Target, a DUF4327 domain-containing protein from Gloeothece: MTNQVAHPMVKFQRKVTTLVESKVIKSSDSIWKLALLYGDEWSFWKKELLDFGFTMQDPVQEVLLVEAWDEE

Starting nanobody (VHH): QVQLVESGGGLAKPGGSLRLSCVATGTIFVIAYMGWYRQAPGKDRELVAEINILGSTKYADSVKGRFTISRDDAKNAVYLQMSDLKSEDTAVYYCNILELDLSREIPERYDYWGQGTRVTVSS

Predicted complex (target, then binder):
Amino acid sequence: MTNQVAHPMVKFQRKVTTLVESKVIKSSDSIWKLALLYGDEWSFWKKELLDFGFTMQDPVQEVLLVEAWDEE
Amino acid sequence: QVQLVESGGGLAKPGGSLRLSCVATGTIFVIAYMGWYRQAPGKDRELVAEINILGSTKYADSVKGRFTISRDDAKNAVYLQMSDLKSEDTAVYYCNILELDLSREIPERYDYWGQGTRVTVSS
């Protein structure tokens, strides 16, 4: 457990975890469905996910499994 | 069928405050967005404020710093705290929600609108 400044994608991941836990979205849903919840903010998060190597067809579960976002 | 019940409108003096409330009943899917629009006589309806399920907010420039939107998902309610009211805030205010059925392969969207609550700001 770390108290360091979290990578922005760590906060995103936590929000997505909350959405799955509250059953707003399923972990088996494709990432693109998040766009419907994020609206105008989605372009930023979409770019970060694509830069990390995701596709929009990947299941949300794959985002939840990332252990480190700041790797090169 | 979703029904929206608005309250809190009325008459205010310039510089005064009002709190609008809107409660959604009959929802069965996720309420992704909640918001307030207004329409003054002779003008088009305009966005005042909206808040998504993640807590992110958006405000019209004319109300920034004076109005605050919030939502209570346990009650399926959205609120608009209006402060420092001005005559140009006079309008009918409409509650709006966007409900999403994300369980389908192709998600479905449902827009609902309230009947409106009148706000009048006059000296």
């Amino acid at each position: 457990m770390t108290n360091q400044v979290a990578h922005p994608m760590v906060k995103f991941q936590r929000k997505v975890t909350t959405l799955v836990e509250s059953k707003v979205i399923k972990s088996s849903d494709s990432i693109w469905k998040l766009a419907l919840l994020y609206g105008d903010e989605w372009s930023f998060w979409k770019k970060e996910l694509l830069d990390f190597g995701f596709t929009m067809q990947d299941p949300v579960q794959e985002v939840l499994l990332v252990e480190a976002w700041d790797e090169e | 069928q979703v029904q929206l019940v608005e309250s809190g409108g009325g008459l205010a003096k310039p510089g005064g405050s009002l709190r609008l409330s809107c409660v959604a009943t009959g929802t069965i899917f996720v309420i992704a967005y909640m918001g307030w629009y207004r329409q003054a006589p002779g003008k088009d309806r305009e966005l005042v404020a909206e808040i998504n399920i993640l807590g992110s907010t958006k405000y019209a420039d004319s109300v920034k710093g004076r109005f605050t939107i919030s939502r209570d998902d346990a009650k399926n309610a959205v609120y608009l705290q209006m402060s420092d009211l001005k005559s140009e805030d006079t309008a009918v205010y409409y509650c709006n929600i966007l409900e999403l059925d994300l369980s389908r392969e192709i998600p479905e969207r449902y827009d609902y609108w309230g009947q409106g609550t009148r706000v009048t700001v006059s000296s």

The site combines helical target residues, including Leu19, Trp32, Lys33, Leu36, Leu37, Tyr38 and Glu41, with the loop residues Val24, Gly39 and Asp40. All three of the binder's CDR loops reach it. Numbering is sequential along each chain, with no antibody scheme.

Every structure and binding outcome here is computed, not measured. Each variant is built on and compared with the parent, the best design up to that point.

## Position 102

What does L102Y in CDR3 do? Predicted binding is weaker. The binder's Leu102 rests against target Leu37 while its backbone hydrogen-bonds to Lys33. With tyrosine, no reliable pose emerges, so the larger, more polar ring may fit this spot poorly.

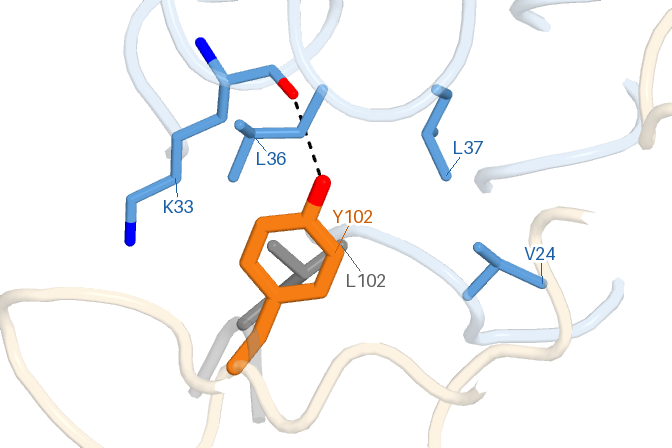
L102Y beside target Val24, Lys33, Leu36 and Leu37, with the old side chain gray, the new one orange and target residues blue. The close-ups each come from a single predicted structure, whose polar contacts are dashed; only those that persist from model to model count as bonds in the text.

## Position 53

How does I53S in CDR2 fare? The calculation disfavors it. The binder's Ile53 lies against target Val24 and Leu37, both nonpolar. Small, polar serine probably cannot cover them, and the binder's placement becomes uncertain.

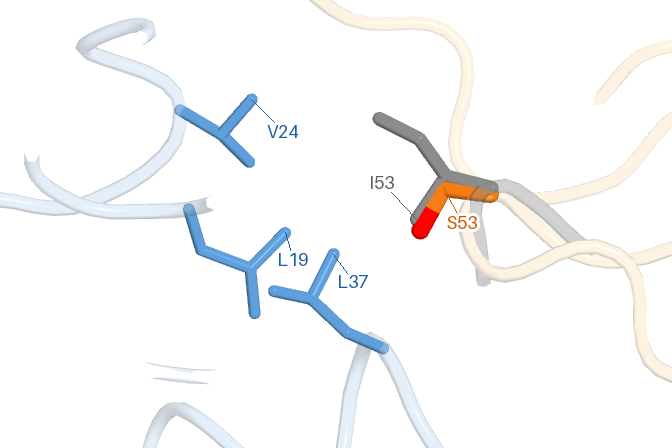
I53S, laid onto the parent's pose, with target Leu19, Val24 and Leu37.

## Positions 33 and 107

What follows from Y33L in CDR1 with P107N in CDR3? The variant is predicted to bind worse. In the parent, Tyr33 hydrogen-bonds to the backbone of target Gly39, and Pro107 nestles against target Trp32, Lys33 and Leu36. Leucine lacks the hydroxyl and asparagine the nonpolar ring; either loss could explain why no dependable pose is found.

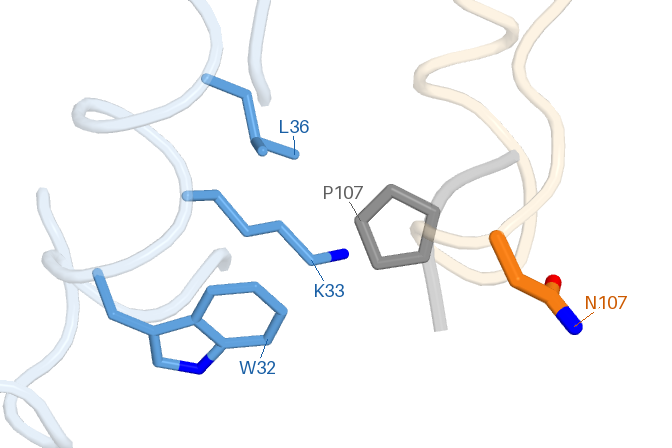
P107N, laid onto the parent's pose, with target Trp32, Lys33 and Leu36.

## Positions 53 and 102

What about two aromatics, I53Y and L102F? The modelled interface deteriorates. Both original side chains touch target Leu37, and two rings may crowd it. The variant has no trustworthy pose to show which is responsible.

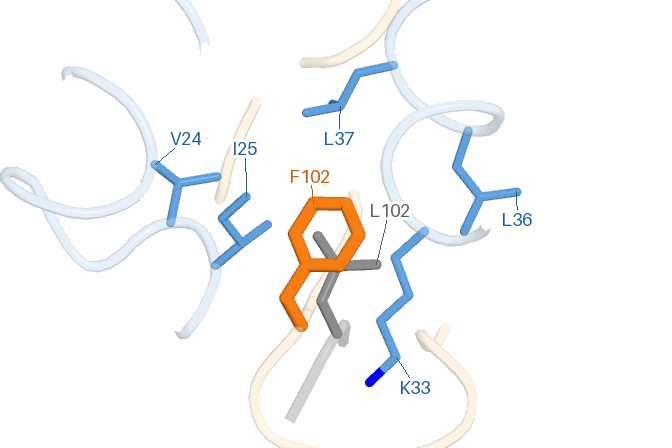
L102F with target Val24, Ile25, Lys33, Leu36 and Leu37.

## Positions 58 and 107

How do K58R in CDR2 and P107L compare with the parent? They are disfavored by the calculation, which leaves the docking unresolved. Arginine keeps the charge with which the binder's Lys58 forms a salt bridge to target Asp40, and leucine keeps position 107 nonpolar. Shape or proline's rigidity may therefore matter, though the two effects cannot be separated.

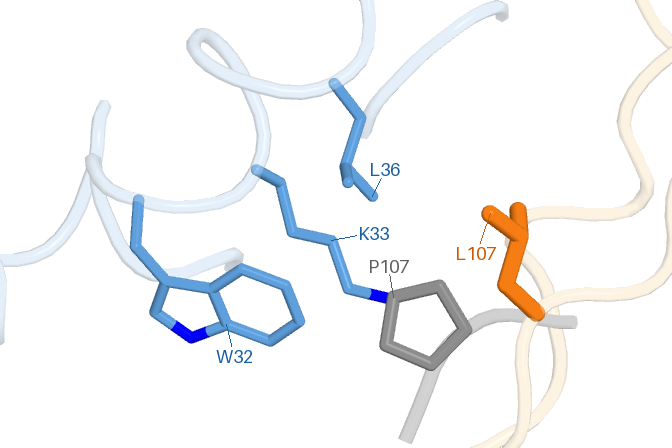
P107L with target Trp32, Lys33 and Leu36.

## Position 30

What is the effect of V30G in CDR1? The variant is predicted to bind worse and has no settled pose. The binder's Val30 touches target Val24. Glycine removes that nonpolar side chain and may also loosen the loop.

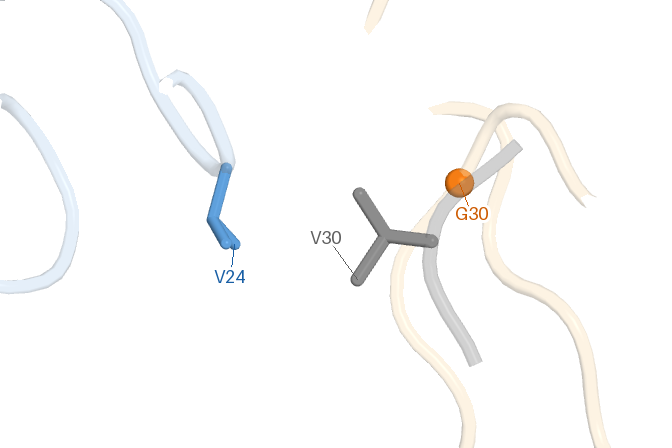
V30G, laid onto the parent's pose, with target Val24.

## Positions 53 and 107

Where do I53V and P107R lead? Predicted binding is weaker, with the binder's position in doubt. Valine offers one carbon less to target Val24 and Leu37, while arginine brings positive charge near target Lys33. Either could be costly.

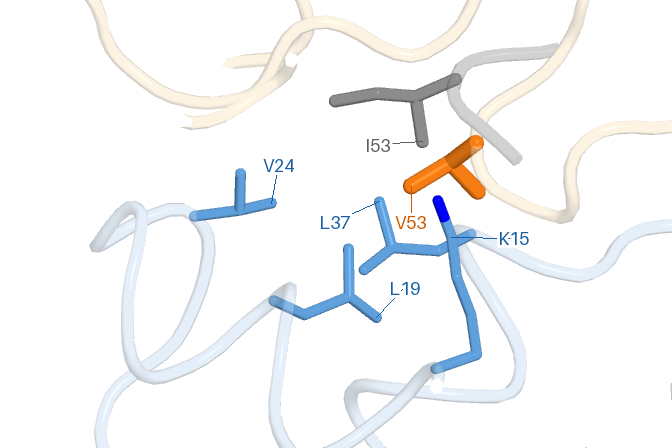
I53V with target Lys15, Leu19, Val24 and Leu37.

## Positions 33 and 100

What happens when Y33L is paired with L100Y in CDR3? The modelled interface improves, and this variant becomes the parent. The binder's Leu33 gives up the hydrogen bond to target Gly39 and makes no consistent contact, so that bond is dispensable here. Tyr100 leans on target Leu36 as leucine did. Its broader ring may cover Leu36 better, but neither replacement is tested alone.

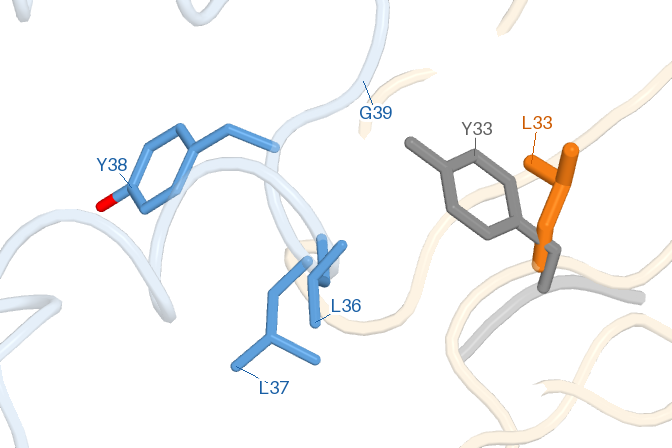
Y33L with target Leu36, Leu37, Tyr38 and Gly39.

## Position 53 with alanine

How does the new parent respond to I53A? It is predicted to bind worse, and no clear pose remains. Alanine is nonpolar but reaches far less toward target Val24 and Leu37. Taken with serine, this suggests that the position needs isoleucine's bulk.

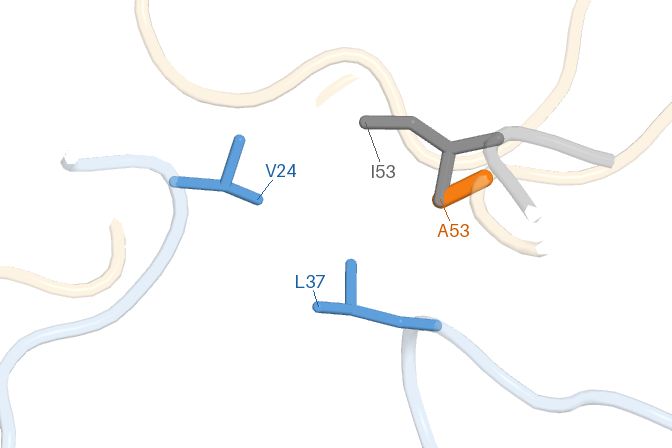
I53A with target Val24 and Leu37.

## Positions 32 and 54

What comes of A32R in CDR1 with L54T in CDR2? The calculation disfavors the pair. The binder's Ala32 only grazes the target, whereas Arg32 contacts Leu37 and hydrogen-bonds to its backbone. Thr54 keeps leucine's contact with target Tyr38 and bonds to Glu41, but loses Leu19 and a backbone hydrogen bond to Lys15.

Elsewhere, the binder's Asn52 gains hydrogen bonds to target Leu37 and Glu41, and Ile53 gains one to Lys15. In CDR3, however, Arg104 loses its backbone bond to target Lys33, and Pro107 no longer touches that residue. The new polar contacts apparently do not repay the losses.

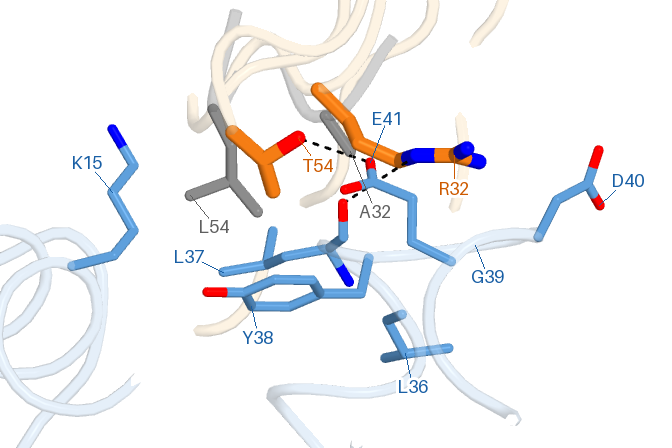
L54T and A32R with target Lys15 and the stretch from Leu36 to Glu41.

## Positions 56 and 100

What if S56N in CDR2 accompanies Y100L? Predicted binding is weaker. The binder's Asn56 keeps serine's hydrogen bond to target Glu41 and adds packing there, while Leu100 still meets target Leu36. The contacts do not explain the decline, although it fits a preference for a ring at 100.

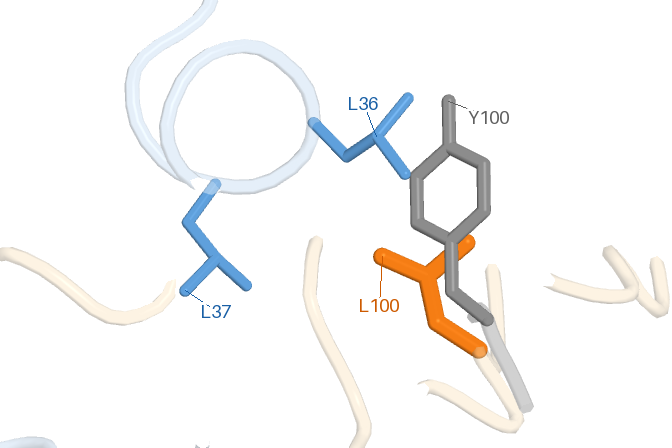
Y100L with target Leu36 and Leu37.

## Position 100

How does Y100R fare alone? It is predicted to bind far worse, and cannot be placed with confidence. The binder's Tyr100 sits against target Leu36, a hydrocarbon side chain that probably suits a flexible, charged partner poorly.

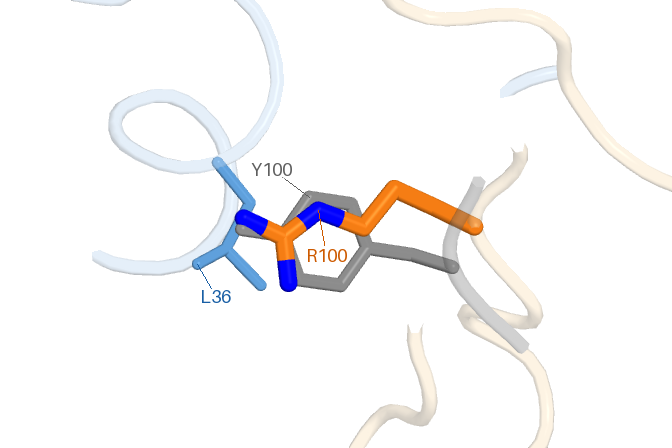
Y100R with target Leu36.

## Positions 53 and 58

What do I53T and K58S do together? The modelled interface deteriorates sharply, leaving no credible pose. Threonine puts a hydroxyl where isoleucine meets target Val24 and Leu37, and serine cannot form the salt bridge to target Asp40. Both may contribute.

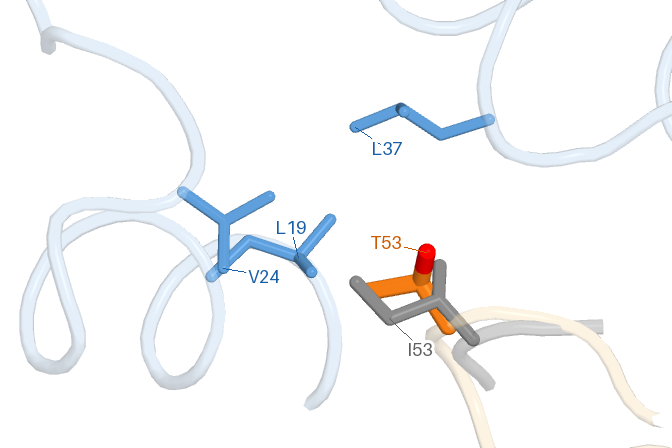
I53T with target Leu19, Val24 and Leu37.

## Position 54

What is the result of L54V? The calculation favors it, and it is carried forward. Leucine contacts target Leu19 and Tyr38 and bonds to Lys15 through its backbone; valine instead packs against Lys15 and Tyr38. The binder's Asn52 also gains a hydrogen bond to the Tyr38 backbone. A shorter side chain may let CDR2 settle more closely, and unlike the similarly shaped threonine, valine stays nonpolar.

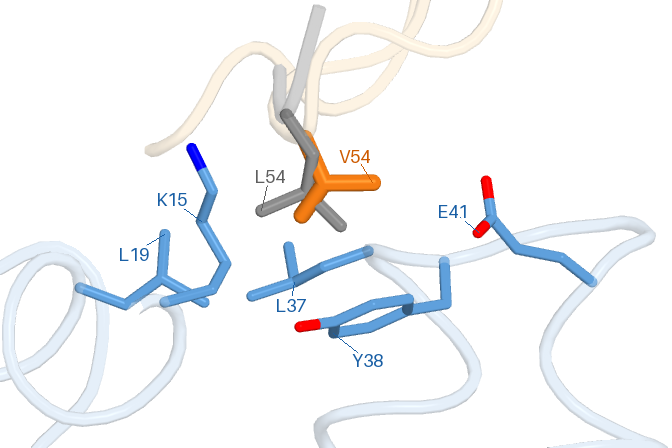
L54V with target Lys15, Leu19, Leu37, Tyr38 and Glu41.

## Positions 58 and 102

How does this parent take K58N with L102Y? Predicted binding is much weaker, and the pose is indeterminate. The binder's Lys58 only brushes target Asp40 in this parent. Suspicion falls more on replacing Leu102 beside target Leu37, a change already disfavored alone, though the lost charge may add to it.

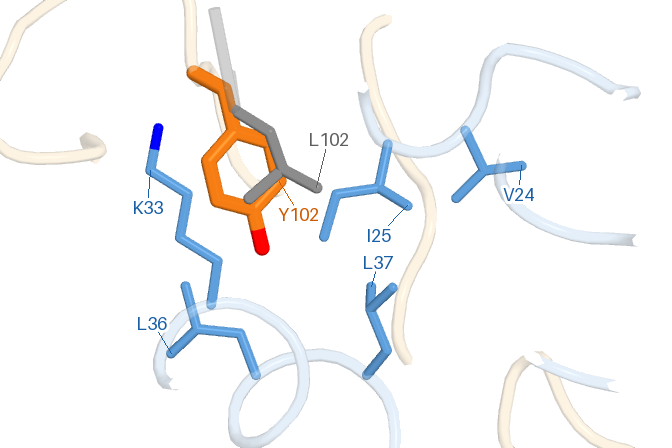
L102Y, laid onto the parent's pose, with target Val24, Ile25, Lys33, Leu36 and Leu37.

## Positions 56 and 100 revisited

What do S56Y and Y100F bring? The variant is predicted to bind better and becomes the parent. The binder's Tyr56 trades serine's hydrogen bond to target Glu41 for packing against Tyr38 and Glu41, plus a hydrogen bond to helical Trp45. Phe100 keeps the contact with target Leu36 without a hydroxyl. The wider reach at 56 is a plausible cause, but the credit cannot be divided.

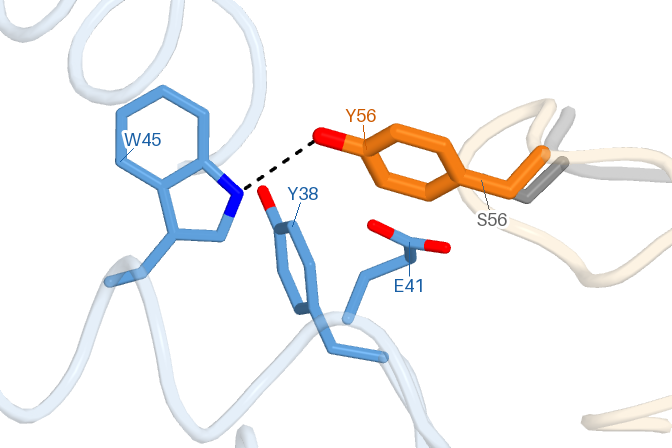
S56Y with target Tyr38, Glu41 and Trp45.

## Positions 52 and 102

What happens with N52S in CDR2 alongside L102Y? The calculation strongly disfavors them. The binder's Ser52 loses asparagine's bond to the backbone of target Tyr38 and scarcely reaches Leu37. Tyr102 does find a place, touching target Lys33, Leu36 and Leu37 and bonding to the Lys33 backbone. Meanwhile, the backbone bond from the binder's Arg104 to Lys33 gives way to one from Glu105. The lost CDR2 bond or the rearranged CDR3 may outweigh the extra packing.

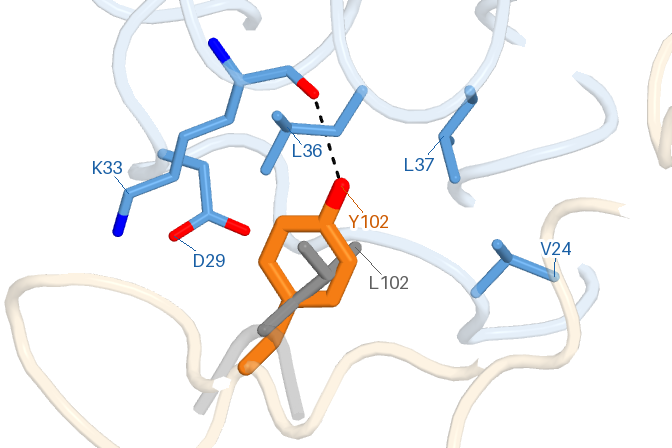
L102Y with target Val24, Asp29, Lys33, Leu36 and Leu37.

## Tryptophan at 56, glutamine at 100

How do Y56W and F100Q turn out? The variant is predicted to bind much worse. The binder's Trp56 touches and hydrogen-bonds to target Glu41 but loses Tyr38 and Trp45. Gln100 still meets target Leu36, as Leu102 now does too, yet a polar amide is probably a poor substitute for the ring. Either replacement could drive the decline.

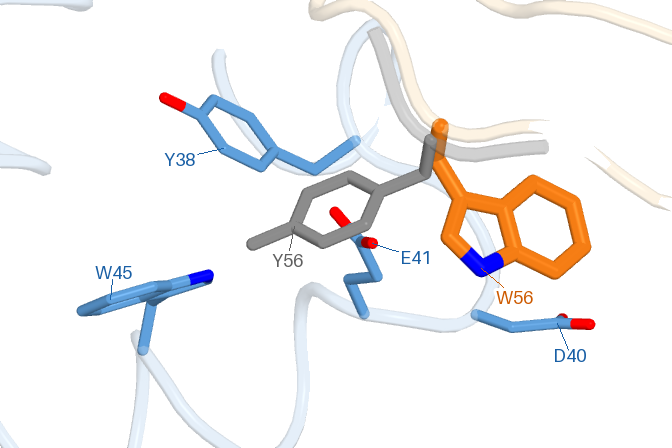
Y56W with target Tyr38, Asp40, Glu41 and Trp45.

## What this target wants

The best design carries Y33L, L54V, S56Y and L100F. It has a confidently modelled interface and is predicted to bind far better than the starting nanobody.

Its sequence: QVQLVESGGGLAKPGGSLRLSCVATGTIFVIALMGWYRQAPGKDRELVAEINIVGYTKYADSVKGRFTISRDDAKNAVYLQMSDLKSEDTAVYYCNILEFDLSREIPERYDYWGQGTRVTVSS

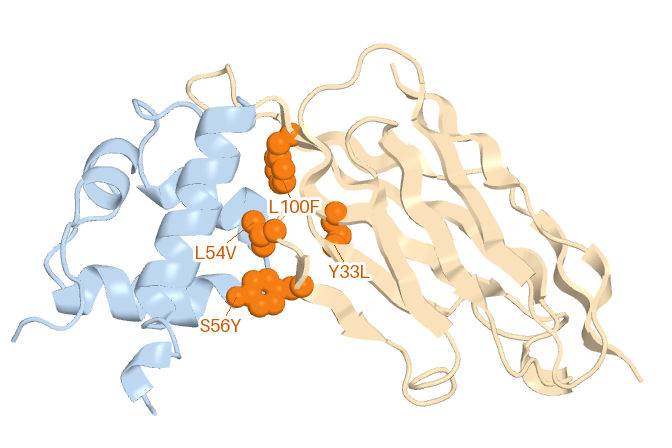
The final complex, with the target pale blue, the binder pale orange and side chains that differ from the start as orange spheres.

The predictions favor nonpolar side chains of the right size over target Val24, Leu36 and Leu37: the binder's Val30, Ile53 and Leu102, with an aromatic ring at 100. They also favor compact Val54, which in the final model touches target Lys15, Leu19 and Tyr38.

Other preferences rest on paired replacements and are less certain. These are Tyr56 reaching target Tyr38, Glu41 and Trp45, Asn52 bonding to the Tyr38 backbone, Lys58 pairing with Asp40, and Pro107 against Trp32, Lys33 and Leu36. The best design also keeps the backbone bonds from its Leu102 and Arg104 to target Lys33.

The calculations argue against shrinking positions 30 or 53, placing a ring at 102, or putting arginine, and probably glutamine, at 100. Extra hydrogen bonds or contacts are not enough for stronger predicted binding when they come at the expense of those already holding CDR2 and CDR3 in place.